# Antibody Fv design against a Flavobacteriales DUF4919 domain-containing protein

Target sequence: MSENDKKLIPYFQSKDLKKSDYAEIIKISNASLKEFPLNLRVMNFLGYIYHLDGNEAMANKVSHNFYGLFSAIFSSGDGRDCKTGFHVISVSHEYVVMNMLELEIASQGLSGDCDYLSLPKDKYKLPGVYFNITKLKEKGFDF

Starting Fv, numbered sequentially along each chain: VH: EVQLVESGGGLMRPGGSLKLSCAASGFTFEDILMSWVRQTPEKRLEWVAYINLILNLEYYADTEKGRFTISRDNAKNTLYLQLSSLKIEDTAMYYCVRIIKRPKKTVYWGQGTSVTVSS VL: DIKMTQSPSSMYASLGERVTFTCKASQDIDNLLSWFQQRPGKSPKTLIYRASLLEDGVPSRFSGSGSGQDYSLTISSLEYEDMGVYFCLQLLKRPYTFGGGTKLELK

Co-folded model of the target and the binder:
């Protein structure tokens, strides 16, 4: 977890964000995205903060990137089997995806080579969701 | 901006079946969750069913006991609610509802379609 | 399930009056509360999201406040078009649950 991401934790957990906080949150969030441009959690939060700040142009720009990555994750599989698990590039993506799908996580573990997030029994007809972590090195970022 | 237009309601006898439709201007990735909500003659609001549009995962109110089925047709941008084994207590106005998670975390209501079950 | 309790169940008020409705959740709902209005014979219309934020096109005489378990909707100066039933809805945890409503009638 980066230093910028650590600075954002109090704001992620805040129940009473104030307008005086927005400039600081935006500054830290942009610094975080410079370090990790595909950070779904930070994109999601930054888009919301821009919206609250009335900066709809920037809110839309960040949201476009967020939903583009989110859509790519969903098109990579169906989450129902290890072979067809959703492809993500970090564990934090798994939690953002589960939150966006409004699914409760009962436990996290491995199933073969996949991450498996189980759902509460008897609440859903699906026992859990499969994820595959795609490492950027394996995709040729070290050319 | 997205309009939700329900149809397919009507007058039914107990034990009958009915399929409600909800036409939307388009499902988007912002529309992760859709639902059917009913309002009884006593004006109480009750969730009937949800559908997760990404996983095609359905969730039903305990009171339905397997009598109702929510589904969708992406090509037609239409959500359905199949009502079976209708009872008098199923009499209600049925609303299609969009549940928006971002940026607002809010709901948008359709126009409603009336279902009356009487002997 | 999270229980939502609204009060009063009904209210009479005059044009121009300030009115306030309350909604209490059985647990902290993290400001994930919506208020919506249902005018006679009409479908519901969302007014407030996240406890205090106005939906687009909603008159500024409507405001929401509260946190934790206790929330309020205020109409600063009542107009004829505000007659109807007002509901709260928690959006923290499924099943999402509705309050029983407050019926607003003009004197």
């Amino acid at each position: 977890m980066s230093e910028n991401d650590k600075k954002l934790i109090p704001y992620f957990q805040s129940k009473d964000l104030k307008k005086s906080d927005y400039a600081e949150i935006i500054k830290i969030s942009n610094a975080s995205l410079k370090e990790f441009p595909l950070n779904l959690r930070v994109m999601n939060f930054l888009g919301y903060i821009y919206h609250l700040d009335g900066n709809e142009a920037m809110a839309n720009k960040v949201s476009h990137n967020f939903y583009g990555l989110f859509s790519a994750i969903f098109s990579s599989g169906d989450g129902r089997d290890c072979k067809t698990g959703f492809h993500v590039i970090s564990v934090s993506h798994e939690y953002v995806v589960m939150n966006m799908l409004e699914l409760e996580i009962a436990s996290q573990g491995l199933s073969g080579d996949c991450d498996y997030l189980s759902l509460p029994k008897d609440k859903y007809k699906l026992p859990g969701v499969y994820f595959n972590i795609t490492k950027l090195k394996e995709k040729g970022f070290d050319f | 901006e997205v309009q939700l237009v329900e149809s397919g309601g009507g007058l039914m006898r107990p034990g009958g079946s009915l399929k409600l439709s909800c036409a939307a201007s388009g499902f988007t990735f912002e529309d992760i969750l859709m639902s059917w909500v009913r309002q009884t003659p006593e004006k109480r609001l009750e969730w009937v069913a949800y559908i997760n549009l990404i996983l095609n995962l359905e969730y039903y109110a305990d009171t339905e006991k397997g009598r109702f089925t929510i589904s969708r047709d992406n090509a037609k941008n239409t959500l359905y609610l199949q009502l079976s084994s209708l009872k008098i207590e199923d009499t209600a106005m049925y609303y299609c509802v969009r549940i928006i998670k971002r940026p607002k975390k809010t709901v948008y209501w359709g126009q409603g379609t009336s279902v009356t079950v009487s002997s | 399930d999270i229980k939502m309790t609204q009060s009063p169940s009904s209210m009479y008020a005059s044009l121009g009056e300030r009115v306030t409705f309350t909604c209490k959740a059985s647990q902290d709902i993290d400001n994930l509360l919506s208020w919506f209005q249902q005018r006679p014979g009409k479908s519901p219309k969302t007014l407030i999201y996240r406890a205090s934020l106005l939906e687009d096109g909603v008159p500024s005489r409507f405001s929401g406040s509260g946190s934790g378990q206790d929330y309020s909707l205020t109409i600063s100066s009542l107009e004829y078009e505000d007659m109807g039933v007002y509901f709260c809805l928690q959006l923290l945890k499924r099943p999402y649950t509705f309050g029983g409503g407050t019926k607003l009638e003009l004197k």

All structures and binding outcomes here were predicted by computation, and none was measured.

## CDR-H2 and neighboring loops

The first variant combined heavy-chain L57W and light-chain R50V, replacing residues that rested on target L126 and Y48, respectively. With both in place, predicted binding fell sharply. No reliable pose emerged, leaving it unclear whether tryptophan's bulk or the missing arginine was responsible.

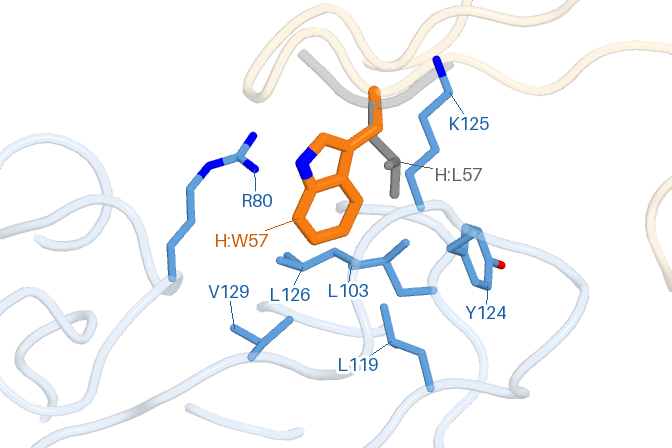
Heavy-chain L57W near target Y124, K125 and L126, with the old side chain gray, the new one orange and target residues blue. Only one of the repeated predictions is pictured each time, with dashes for its possible hydrogen bonds; the text follows the consensus of the predictions, so the two can differ.

Heavy-chain E30Y and I54N came with light-chain Y96L. E30 had lain against target Y67, I54 against target F74 and L101, and Y96 had hydrogen-bonded to target E102. In this variant, predicted recognition was poorer. The complex could not be modelled with confidence, though polar asparagine was plausibly a poor match for I54's hydrophobic partners.

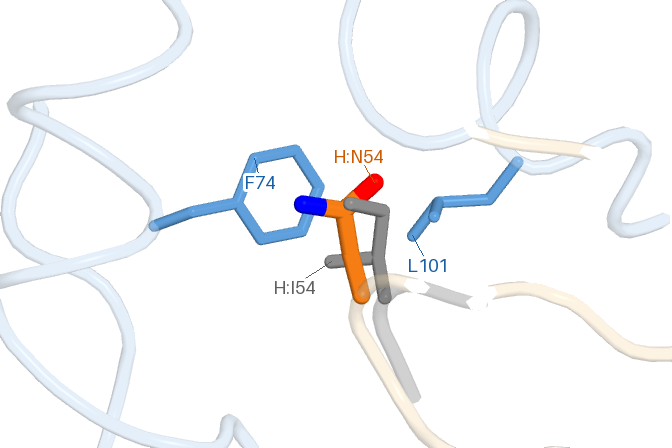
Heavy-chain I54N with target F74 and L101.

Heavy-chain F29R and L55S replaced a ring touching target Y67 and a leucine touching target F86 and L101, whose backbone bonded to target R80. The mutant was expected to bind more avidly than the starting design and became the incumbent. R29 and S55 only grazed target S71 and K125, but the pose shifted, bringing heavy-chain L53, I54 and N56 against target F74, F86 and L103, respectively. That repositioning may explain the gain better than either new side chain.

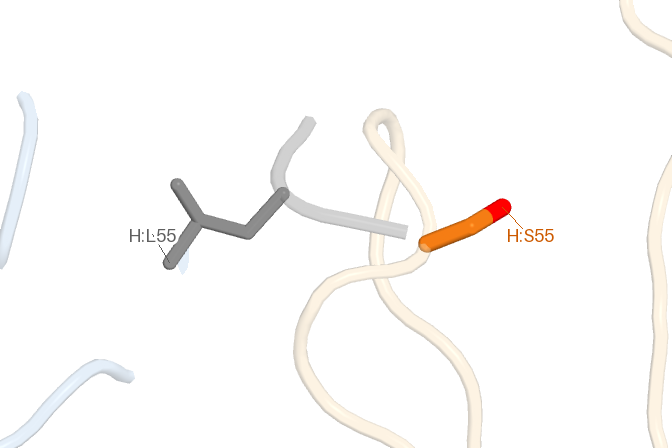
Heavy-chain L55S, with the old binder overlaid on the new pose and no target residue near enough to draw.

## Around target E102 and K15

Heavy-chain L33H and L53V were tried with light-chain D28R. L33 had brushed target E102, L53 had touched target F74, and D28 had formed a salt bridge with target K15. The combination was predicted to be neutral for binding and was not kept. H33 bonded to the target's M100 backbone and V53 still reached F74, while R28 had no stable partner and heavy-chain I32 and N56 lost contacts. Gains and losses may have cancelled.

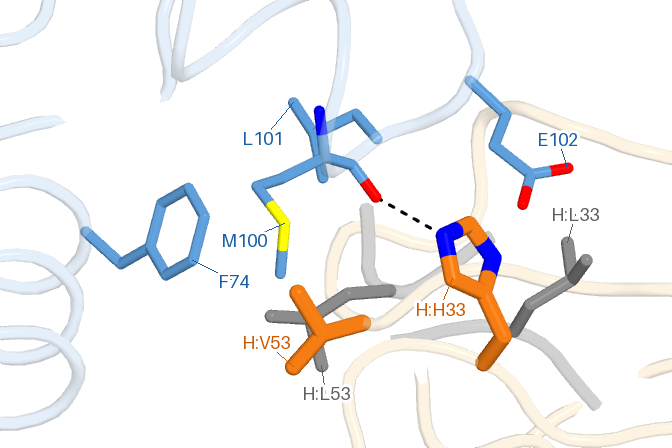
Heavy-chain L33H and L53V with target F74, M100, L101 and E102.

Light-chain R94L removed a salt bridge to target E102. With leucine in place, computed binding stayed about level, and the incumbent stood. L94 still lay against E102, and heavy-chain K101 gained a hydrogen bond to the target's N99 backbone. The charge pair appeared dispensable, perhaps because water competes for such interactions.

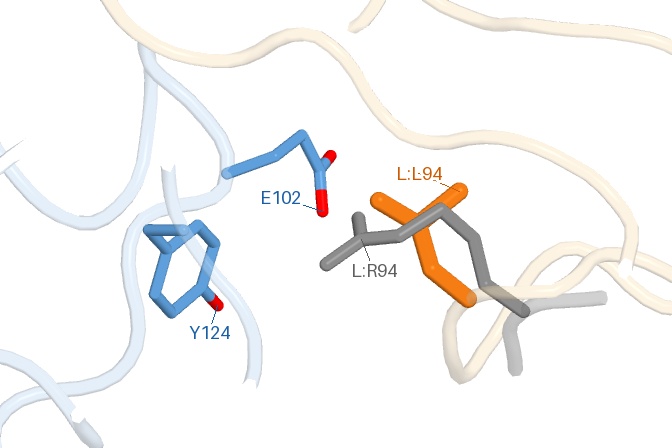
Light-chain R94L with target E102 and Y124.

Light-chain D28R and D30G replaced aspartates that engaged target K15, by a salt bridge and by packing, respectively. Predicted recognition was intact, and neither replacement was carried forward. Both positions lost steady contact with the target, suggesting that the K15 patch contributed little.

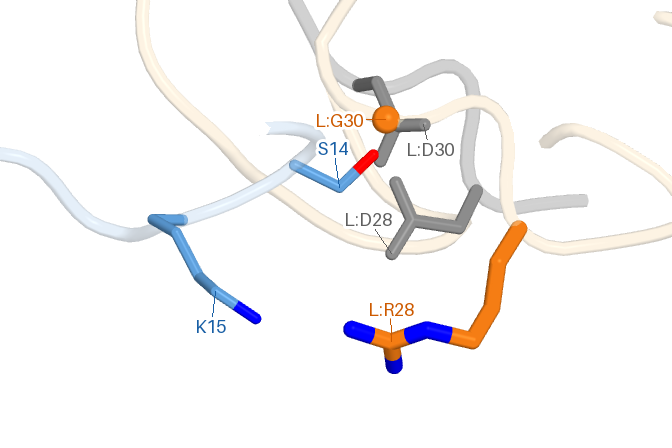
Light-chain D28R and D30G with target S14 and K15.

## CDR-H3 and the other heavy-chain loops

Heavy-chain R102G removed a side chain that touched target N44 and M100; the arginine had hydrogen-bonded to N44 and, through its backbone, to target Y67. The mutant was expected to bind far more avidly and became the incumbent. Glycine itself made only glancing contact, but heavy-chain K101 gained a backbone bond to Y67 and heavy-chain P103 settled against N44. Less bulk and more backbone freedom probably let the loop seat better.

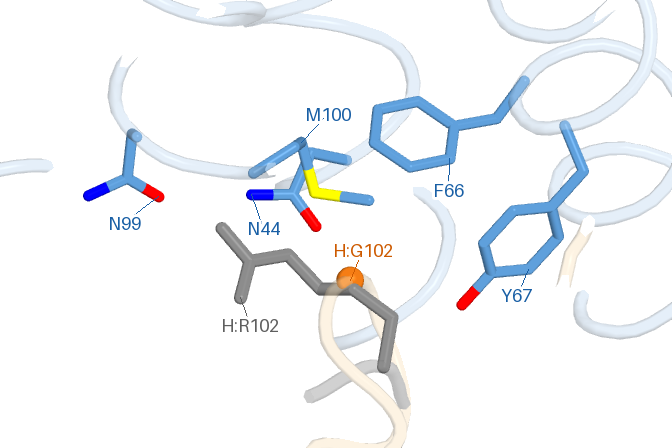
Heavy-chain R102G with target N44, F66, Y67, N99 and M100.

The next variant carried heavy-chain S55R, E58S and I100S. S55 had no stable contact, E58 formed a salt bridge with target K125, and I100 skimmed target Y67. Together they were predicted to be strongly unfavorable for binding and were discarded. Without a trustworthy pose, the cause remained uncertain. Removing an acid and adding a base near target R80 and K125 could have been repulsive.

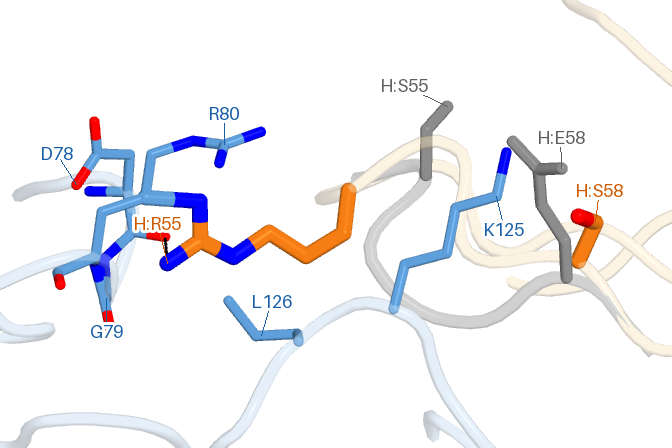
Heavy-chain S55R and E58S with target D78, R80 and K125.

Heavy-chain I32L and P103F were combined with light-chain R94Q. I32 had touched target F74, M100 and L101, P103 had touched target N44, G47 and F66, and R94 had bonded to target E102 and Y124. With these replacements, modelled binding fell steeply, so the incumbent remained. L32 traded L101 for target F70, Q94 retained a hydrogen bond to E102, and F103 left N44 and F66 for target Y48, H51 and S63. Since position 94 had tolerated leucine, an oversized ring at 103 was a plausible but unisolated cause.

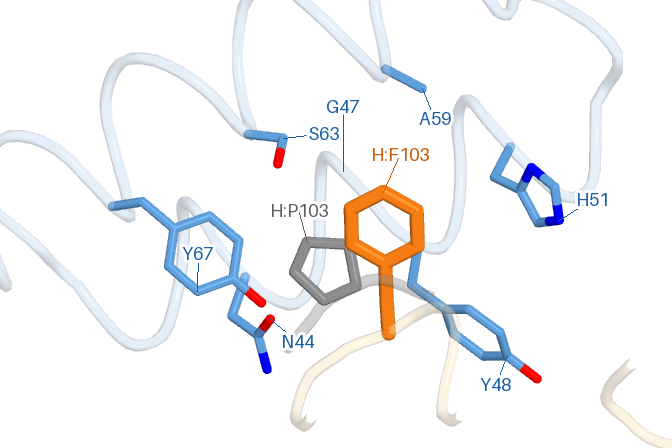
Heavy-chain P103F with target N44, G47, Y48, H51 and S63.

Heavy-chain I32Y and N52F replaced the same isoleucine and an asparagine bonded to the target's L101 backbone. Predicted recognition was poorer, and the pair was dropped. Y32 bonded to the backbone of target Y67 and S71, while F52 touched L101 but could not supply asparagine's hydrogen bond. The pose moved and heavy-chain I54 lost target F86, suggesting that the larger rings disturbed the fit.

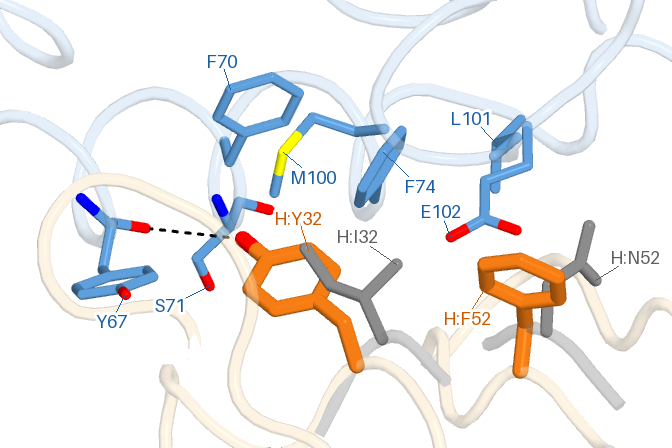
Heavy-chain I32Y and N52F with target Y67, S71, F74 and L101.

Heavy-chain L57M altered a leucine then lying against target E102, L103 and Y124. The mutant was expected to bind much as the incumbent did and was not adopted. Methionine kept L103 and Y124, apparently serving as an equivalent hydrophobic side chain.

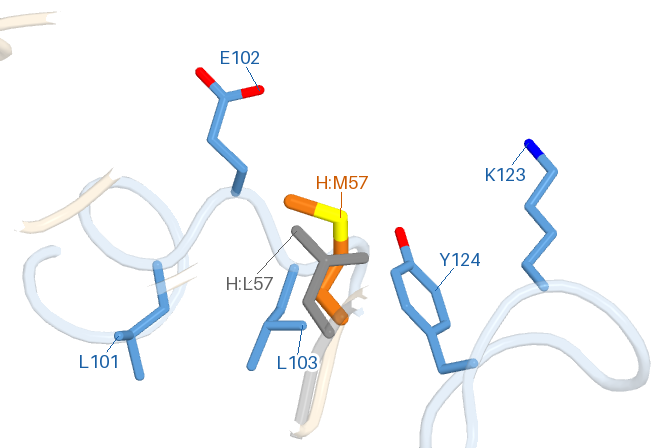
Heavy-chain L57M with target E102, L103 and Y124.

Heavy-chain S55L, P103I and K105Y came together. Of the old residues, only P103 held steady contacts, with target N44, G47 and F66. The set was predicted to be favorable for binding and became the incumbent. Restored L55 regained target R80, F86 and L101. I103 kept proline's partners, added target S63 and made a backbone hydrogen bond to N44, to which Y105 also bonded. Isoleucine offers a backbone NH that proline lacks, which may have helped, but credit could not be divided.

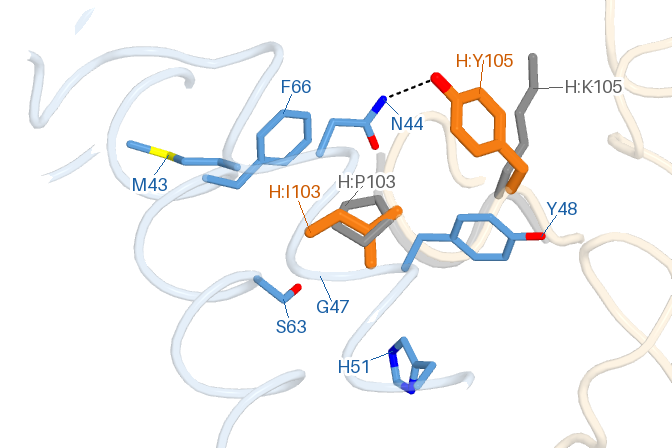
Heavy-chain P103I and K105Y with target N44, G47, S63 and F66.

## Contacts from target Y67 to L126

Heavy-chain L57I and light-chain Y96F replaced a leucine now resting on target L126 and a tyrosine hydrogen-bonded to target E102. With both in place, predicted binding stayed roughly level, and the incumbent was retained. I57 reached target L103, Y124 and L126, while F96 still lay against E102. The hydroxyl seemed expendable, unless the added packing offset its loss.

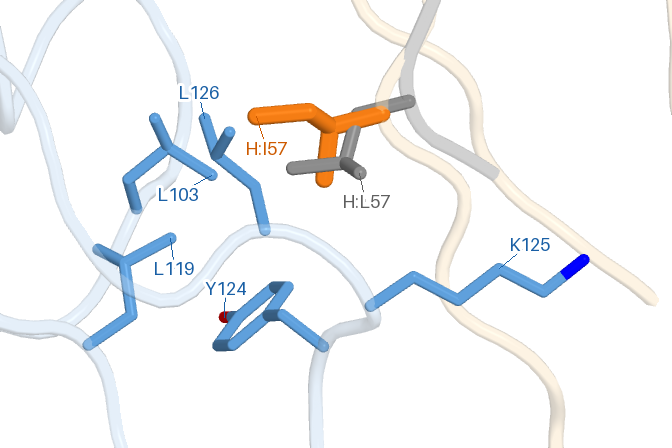
Heavy-chain L57I with target L103, Y124 and L126.

Heavy-chain R29F and G102H replaced an arginine spanning target Y67, G68 and S71 and a glycine whose backbone bonded to Y67. Predicted recognition was poorer, and neither was kept. F29 touched only Y67. H102 kept the backbone bond and added contacts, including a hydrogen bond to target N99, but heavy-chain K101 lost its hold on Y67 and target M100. Bulk at 102 may again have hindered the loop, although R29F could have contributed.

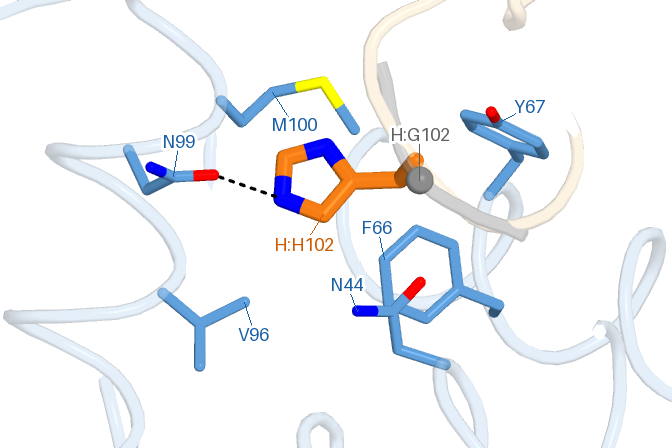
Heavy-chain G102H with target N44, F66, Y67, N99 and M100.

## What the predictions favored

The best design carried heavy-chain F29R, R102G, P103I and K105Y, with L55 restored and the light chain unchanged. Its interface was confidently modelled, and it was predicted to bind far better than the starting Fv.

Final sequence: VH: EVQLVESGGGLMRPGGSLKLSCAASGFTREDILMSWVRQTPEKRLEWVAYINLILNLEYYADTEKGRFTISRDNAKNTLYLQLSSLKIEDTAMYYCVRIIKGIKYTVYWGQGTSVTVSS VL: DIKMTQSPSSMYASLGERVTFTCKASQDIDNLLSWFQQRPGKSPKTLIYRASLLEDGVPSRFSGSGSGQDYSLTISSLEYEDMGVYFCLQLLKRPYTFGGGTKLELK

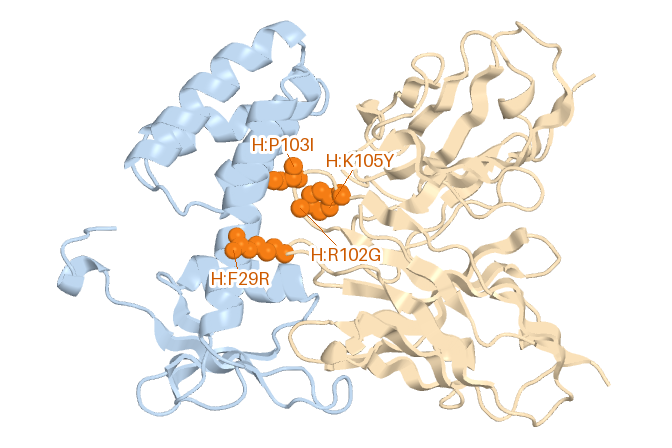
The final complex, with the target pale blue, the binder pale orange and side chains differing from the start as orange spheres.

The predictions favored a CDR-H3 seated closely against target N44, F66 and Y67. Glycine at heavy-chain 102 had the clearest support, with isoleucine at 103 and tyrosine at 105 supported as part of a set. Heavy-chain I32, I54 and L55 supplied aliphatic packing across target F74, F86, M100 and L101, alongside N52's hydrogen bond to the L101 backbone and R29 against the Y67 helix. Heavy-chain 57 accepted leucine, methionine or isoleucine, and the light-chain salt bridges to target K15 and E102 appeared optional.

The predictions argued most directly against arginine at heavy-chain 102. Histidine there, aromatic rings at heavy-chain 32, 52, 57 or 103, asparagine at 54, and added positive charge near target R80 and K125 also looked worth avoiding, though each was tested only alongside other replacements.